# Design review: a nanobody against a DUF4145 domain-containing protein

The target is a DUF4145 domain-containing protein from Candidatus Berkelbacteria.

Target sequence: MGFWGWLFGVSGHKKIDIDWLEIESRQRQIEALPKQGQLGYKQAIVEYDKLIDGLMKELITGTTFAERLKGLRAKFPKGLYSSLWKAHIKRNELVHDSGSYVADWELMDFMRSYRDSVSFLRSLSIR

Starting nanobody, numbered sequentially along the chain: QVQLVESGGGLVQAGGSLRLSCAASRRSFFLLTMAWFRQAPGKEREFVAKIGGSGDVTTYGDSVKGRFTISRDNAEYLVYLQMDSLKPEDTAVYYCAARETFSARLTAEEYKYWGQGTQVTVSS

A model of the two together, with the target as the first chain:
């Protein structure tokens, strides 16, 4: 609360404005991709990574996914932070070698990590 | 690295209709929030409408709600603005815009990619 808040009796801290209807729409699109098989799963991971990065851009400054995620480390649950990092590293590998095989259970785990991260980031933006 | 090209502008009489189109250059079109803005001479750029990636989440500016409809064709990488019941005050250059971010703010600063604009003139 700064001088302006004192002078006018108004809180100076704004809520973060994220269009959660659009996020939910994007999640539905991404979650439908695995129905197309292994390639659909890989595309879903790439698109989820972009979704998370777009959310982080609304919450913290930084020029890369890694910088933004490191900046949020103190707020993330420890296990989820590690899981999101692993998913992001795998996404980078998939972008460089799109033909590599990844086990279905591993792809499912990465999808869960992204899904949980969206939920967590939502909890931060409401505060 | 998204290129946007508007078309469909022109001169129309008050009460008439016009449909604007915006063609996008990239396969990742469905990930983009697409919007229309307009700018009349001597005025700031005004939000008109936006549409989320799936096409099922839309928002309209108060001055156009009920008269304008935004839609998208993800297979053809097109966004449309159907403008019905046009008024002289709708006269402006109309811009297609896109962003990868998720701000709820309706301001031009939230949009990264812009078209060159198409003129719409509504005569009385």

All structures and effects on binding here are a model's predictions, plausible but not measured.

## 1. L32→A/F102→T/R105→Q

In the binder's CDR3, F102 lies against target E22, I23, R26, L51 and G54. Binder L32 only grazes target R26, and R105 skims D17 and E58. If tested, this variant should come out behind the starting design, which remains the working design. No reliable complex emerges. Losing the large hydrophobic side chain at 102 is a plausible cause, though not an isolated one.

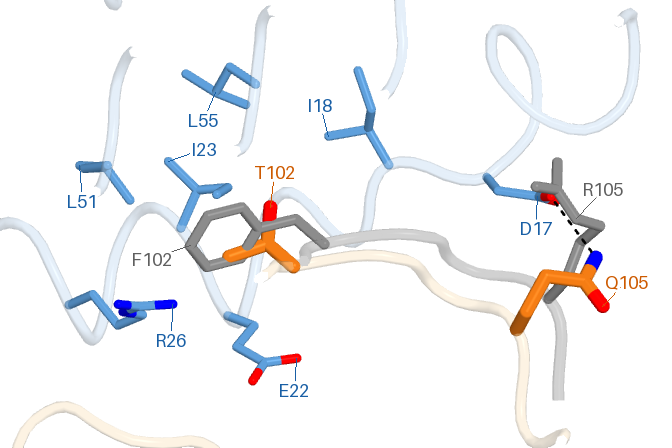
F102→T/R105→Q near target D17, I23, R26 and L51, with old side chains gray, new ones orange and target residues blue. Dashes in these pictures mark polar contacts in a single prediction; only those that persist from model to model count as bonds in the text.

## 2. T101→S/A104→K

In CDR3, T101 brushes target K57 and E58, while A104 pairs backbones with target D17 and rests on D17, I18 and D19. The change is predicted to help binding, and both edits enter the working design. K104 keeps alanine's contacts, and S101 still brushes E58. Lysine may suit the nearby aspartates, but no salt bridge appears to explain the gain.

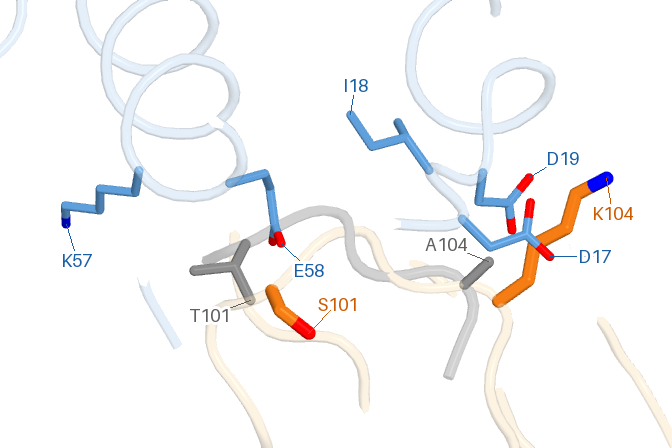
A104→K/T101→S with target D17, I18, D19, K57 and E58.

## 3. L31→D

L31 in CDR1 leans on target K50. The edit is likely an improvement and is carried forward. D31 forms salt bridges with target R26 and K50, which presumably outweigh repulsion from the target's nearby E47. Because the edit stands alone, the gain belongs to this position.

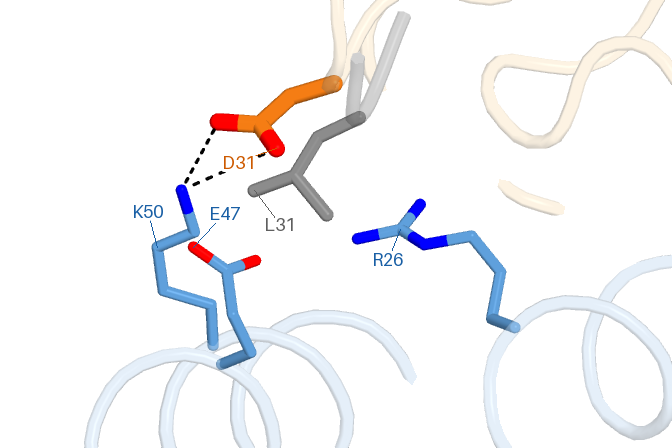
L31→D among target R26, E47 and K50.

## 4. S54→T/F102→L/S103→T

S54 in CDR2 hydrogen-bonds to target E22, S25 and Q29. F102 covers target E22, I23, L51 and G54, and S103 skims D17, D19 and E58. The predicted call is better, and all three edits join the working design.

T54 keeps the S25 bond and rests on S25, R26 and Q29. L102 retains backbone bonds to D19 and E58 while meeting target I23, G54 and L55, and T103 settles against E58. A better fit along the helices may offset losses that include the bridge from binder D31 to R26, but the credit cannot be divided.

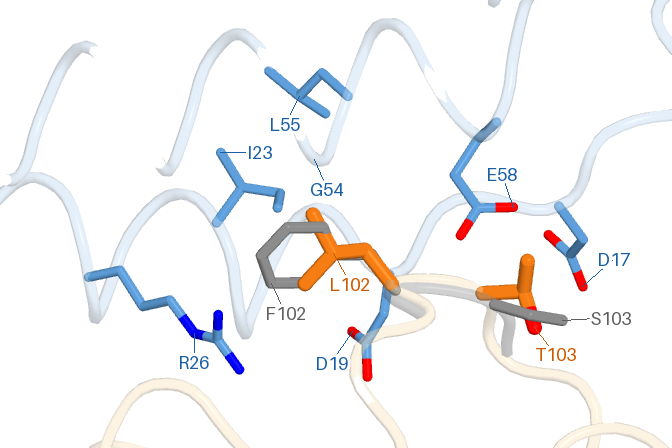
F102→L/S103→T with target D19, I23, G54, L55 and E58.

## 5. G52→F/S101→A

G52 in CDR2 lightly contacts target E22, and S101 now hydrogen-bonds to target E58. This variant's predicted binding is far weaker than that of the working design. The model cannot place it with any certainty. A phenyl ring may not fit where glycine sits, and alanine lacks the hydroxyl for the E58 bond.

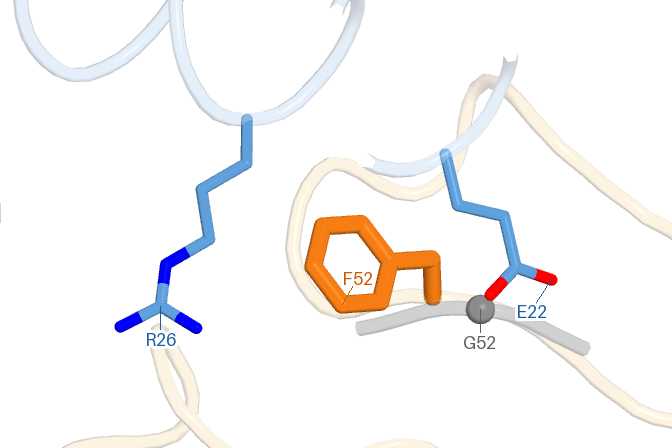
G52→F beside target E22 and R26.

## 6. F30→H/L32→E/R105→Y

F30 in CDR1 rests on target E47, while L32 and R105 graze target R26 and D17, respectively. In a test, this variant should fall behind the working design. H30 only skims target E47 and K50, E32 has no lasting contact, and Y105 lies against D17. A looser CDR1 may cost more than the tyrosine adds.

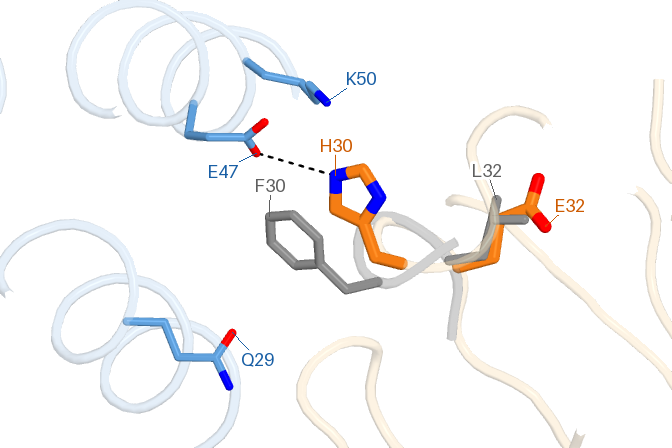
F30→H/L32→E with target Q29, E47 and K50.

## 7. F30→L/L102→R

Binder F30 contacts target E47, and L102 sits on target I23, G54 and L55. The change is expected to hurt binding and is dropped. L30 leaves E47. R102 keeps the backbone pairing with D19 but loses the bond to E58 and approaches target R26. A positive charge on a hydrophobic patch beside another arginine is probably unfavorable, even with a new bridge from binder R105 to E58.

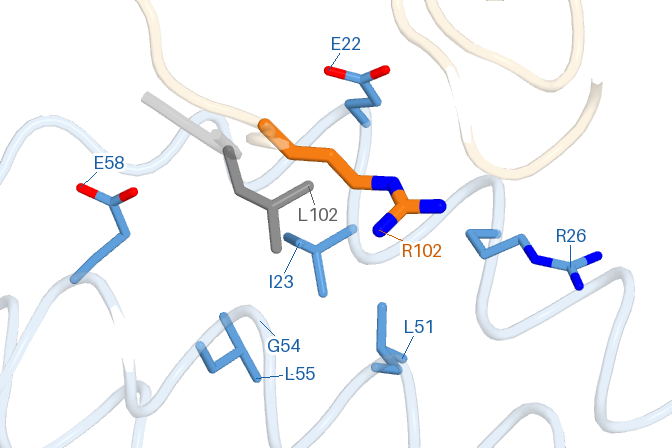
L102→R with target E22, I23, R26, L55 and E58.

## 8. S28→R/L32→I/T54→V

Binder S28 and L32 brush target K50 and R26, respectively. T54 bonds to target S25 and lies along S25, R26 and Q29. The variant is likely a wash, so the working design stands. Binder R28 finds no steady partner, I32 still brushes R26, and V54 loses S25. New links from binder T33 to target R26 and from binder D56 to target R28 may compensate.

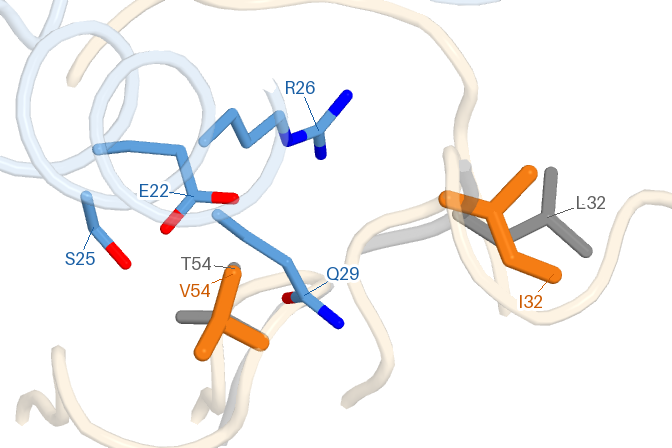
T54→V/L32→I with target E22, S25, R26 and Q29.

## 9. T33→I/G52→S/G53→I

Binder T33 grazes target R26, G52 grazes target E22, and the G53 backbone bonds to E22. The computed call is far worse. I33 presses on E22, S52 makes only faint contacts, and I53 keeps the backbone bond while meeting R26, which binder T54 no longer covers. The added bulk may crowd the helix, though the contacts do not fully explain so large a drop.

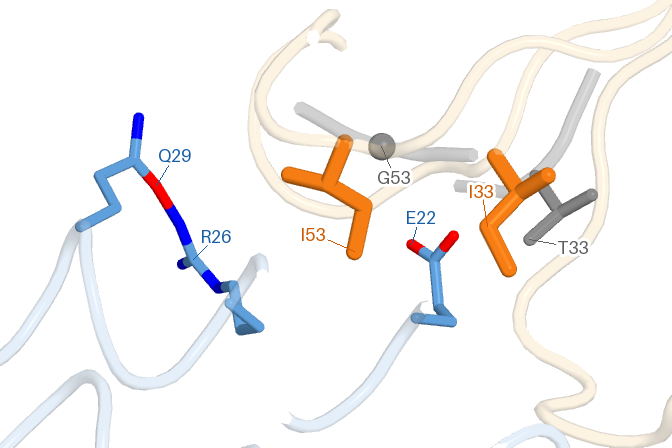
G53→I/T33→I beside target E22, R26 and Q29.

## 10. F30→H/D56→R/E109→D

Binder F30 rests on target E47, D56 in CDR2 bonds to target S25, and E109 in CDR3 has no stable contact. Modelled binding is stronger than that of the working design, and all three edits are kept. H30 both lies against E47 and hydrogen-bonds to it, R56 merely skims S25, and D109 stays unengaged. The histidine bond may contribute, but the same edit forms no such bond in variant 6, so context seems to matter.

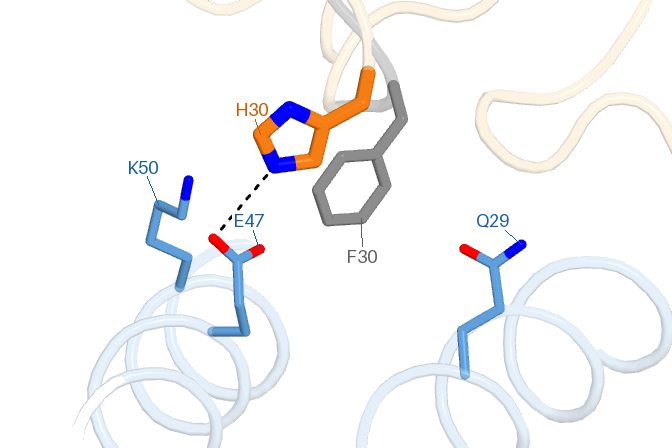
F30→H with target Q29, E47 and K50.

## 11. T103→M

T103 in CDR3 lightly touches target D17, I18, D19 and E58. If tested, the edit should come out behind the working design. M103 spreads over target I16, D17, I18 and E58, so more contact accompanies a poorer prediction. The contacts leave this unexplained, although confining a long, flexible side chain could carry a cost.

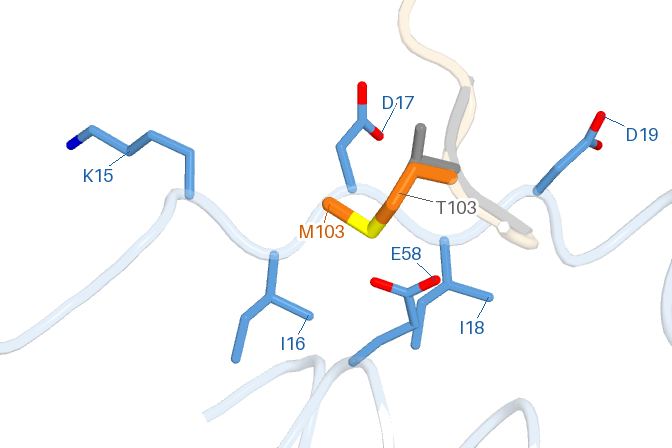
T103→M with target I16, D17, I18 and E58.

## 12. H30→F/D31→L/L102→F

These edits restore starting residues. H30 bonds to target E47, D31 bridges to target K50, and L102 contacts target I23 and G54. The change is predicted to hurt binding greatly. F30 shifts to target Q29, and L31 retains only a backbone bond to R26. F102 covers more surface but lacks the backbone bond to E58. Losing polar contacts in both loops probably accounts for the drop.

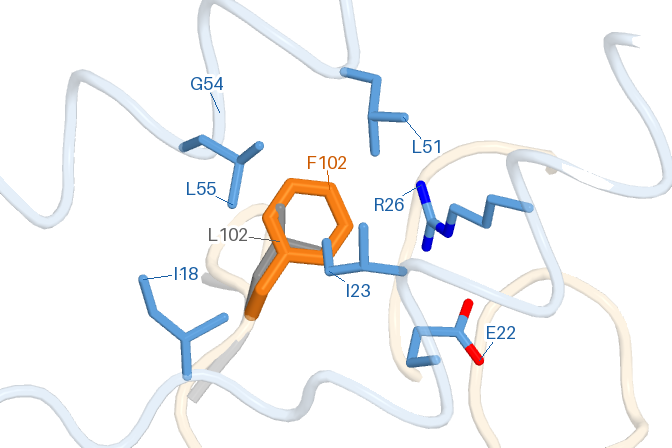
L102→F with target E22, I23, R26, L51 and G54.

## 13. T54→S

Binder T54 bonds to target S25 and also rests on R26 and Q29. The edit is likely a wash, and threonine stays. S54 keeps the S25 bond and trades the other packing for hydrogen bonds to E22 and Q29, apparently an even exchange. This hints that the gain in variant 4 comes from its CDR3 edits.

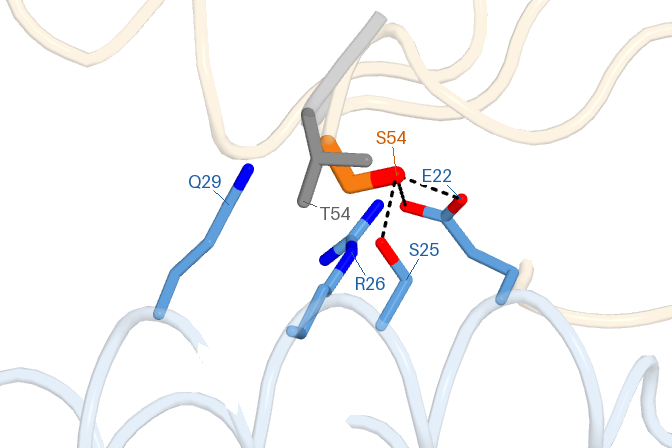
T54→S with target E22, S25, R26 and Q29.

## 14. E110→A

E110 in CDR3 makes no lasting contact with the target. The predicted call is no difference, and the edit is not kept. A110 is equally unengaged, which probably explains the tolerance. Binder S101, T103 and K104 gain contacts with target E58, D17 and I18, respectively, without evident benefit.

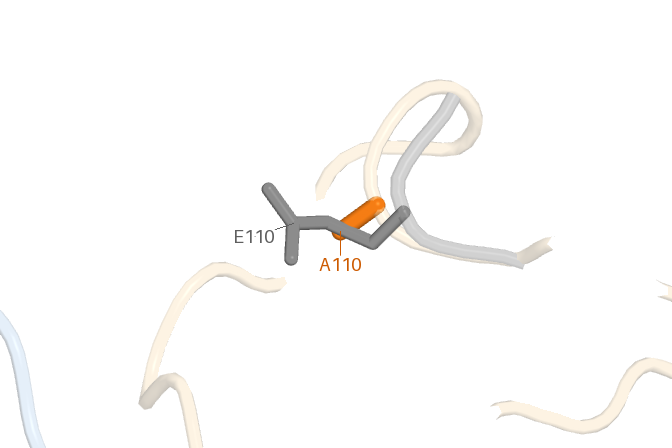
E110→A, with no target residue near enough to draw.

## 15. T54→N/V57→Y/L102→N

In CDR2, T54 lies along target S25, R26 and Q29, and V57 covers L21 and E22. L102 sits on target I23 and G54. Expected binding is far weaker than that of the working design. No dependable bound arrangement is found. A polar residue at 102 again accompanies a loss, as in variants 1 and 7, though either CDR2 edit could also contribute.

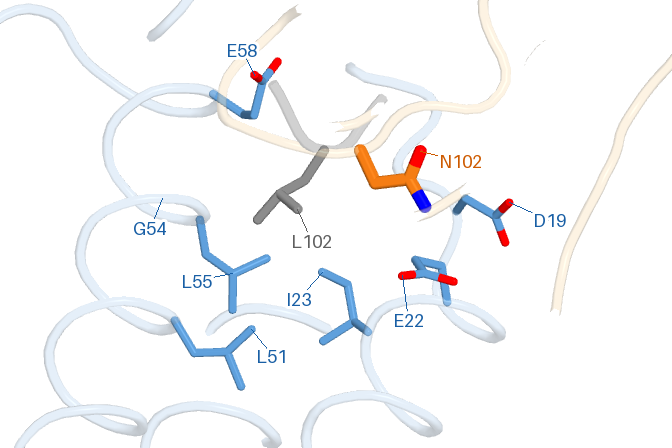
L102→N with target D19, I23, L51, G54 and L55.

## 16. S28→N

S28 in CDR1 currently has no steady target partner. If tested, the edit should come out level with the working design, which keeps serine. N28 only just reaches target K50, suggesting a peripheral position with little influence.

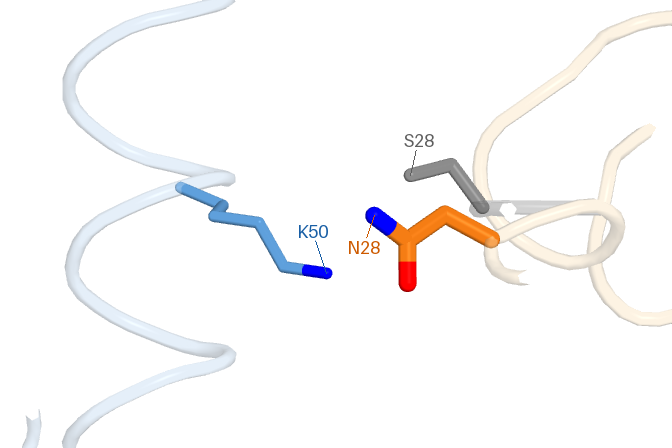
S28→N near target K50.

## 17. S28→N/D31→L/R105→G

Binder S28 is unengaged, D31 bridges to target K50 and bonds through its backbone to R26, and R105 skims target D17 and E58. The change is predicted to hurt binding. N28 hydrogen-bonds to target K50, but L31 makes only glancing contacts and G105 has no steady ones. Variants 3 and 16 point toward the lost aspartate, although R105→G may share the blame.

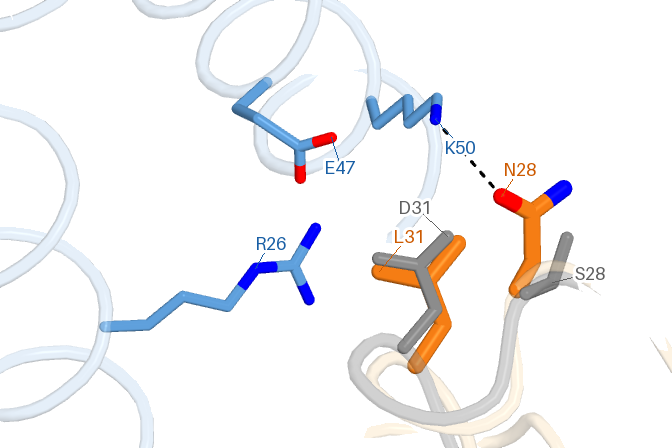
D31→L/S28→N with target R26, E47 and K50.

## 18. D31→Y/L102→F

Binder D31 pairs its charge with target K50, while L102 rests on target I23 and G54. The variant is likely a large setback. Y31 hydrogen-bonds to target E47 and K50 but forms no salt bridge. F102 reaches target R26 and L51 and loses its backbone bond to E58. As in variant 12, extra aromatic contact apparently cannot replace those interactions.

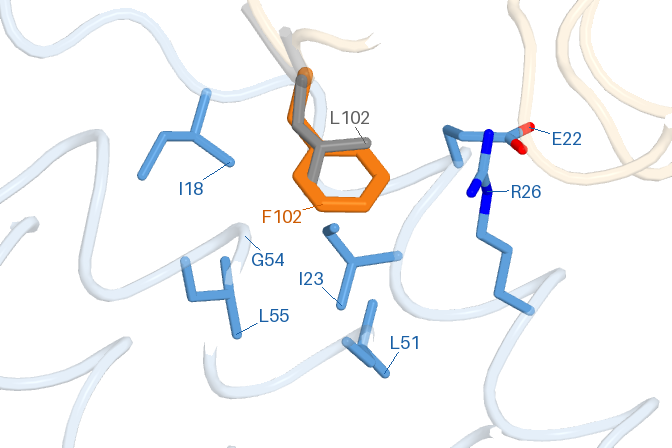
L102→F among target I23, R26, L51, G54 and L55.

## The resulting design

The best design is variant 10, which carries F30→H/L31→D/S54→T/D56→R/T101→S/F102→L/S103→T/A104→K/E109→D. It is predicted to bind far better than the start, and its interface is modelled with confidence.

Final sequence: QVQLVESGGGLVQAGGSLRLSCAASRRSFHDLTMAWFRQAPGKEREFVAKIGGTGRVTTYGDSVKGRFTISRDNAEYLVYLQMDSLKPEDTAVYYCAARESLTKRLTADEYKYWGQGTQVTVSS

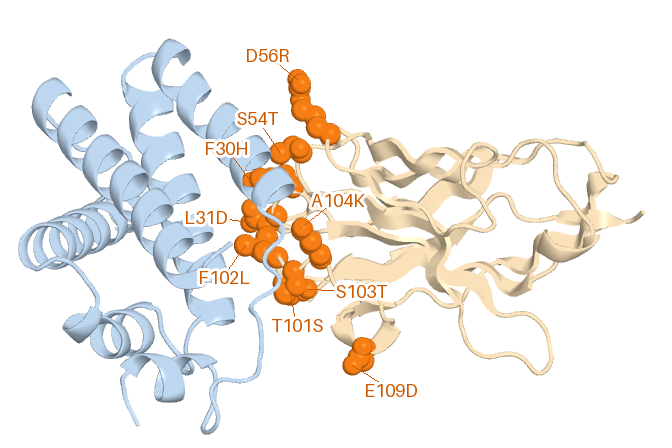
The whole final complex, with the target pale blue, the binder pale orange and side chains that differ from the start as orange spheres.

## What this target wants from a binder

In CDR1, the predictions favor aspartate at 31, facing target K50 and R26. This is the only gain traced to a single edit, and every variant that replaces it with leucine or tyrosine falls behind. Histidine at 30 can add a bond to target E47, though its own contribution is uncertain.

In CDR3, they favor keeping the backbones of 102 and 104 paired with target D19 and D17. Position 102 appears to need a hydrophobic side chain against target I23 and G54. Leucine fares best, while threonine, asparagine, arginine and a return to phenylalanine all accompany losses, always alongside other edits. Threonine is preferred to methionine at 103, and lysine at 104 is compatible with the acidic target loop.

In CDR2, they favor glycines at 52 and 53 beside target E22, and either threonine or serine at 54 to bond with target S25. The best design also retains V57 against target L21 and a salt bridge from binder K50 to target D19, though neither is probed alone.

Binder positions 28 and 110 seem to offer little. The predictions argue against bulk at the CDR2 glycines, polar or charged residues at 102, and trading the D31 salt bridge for a larger contact surface.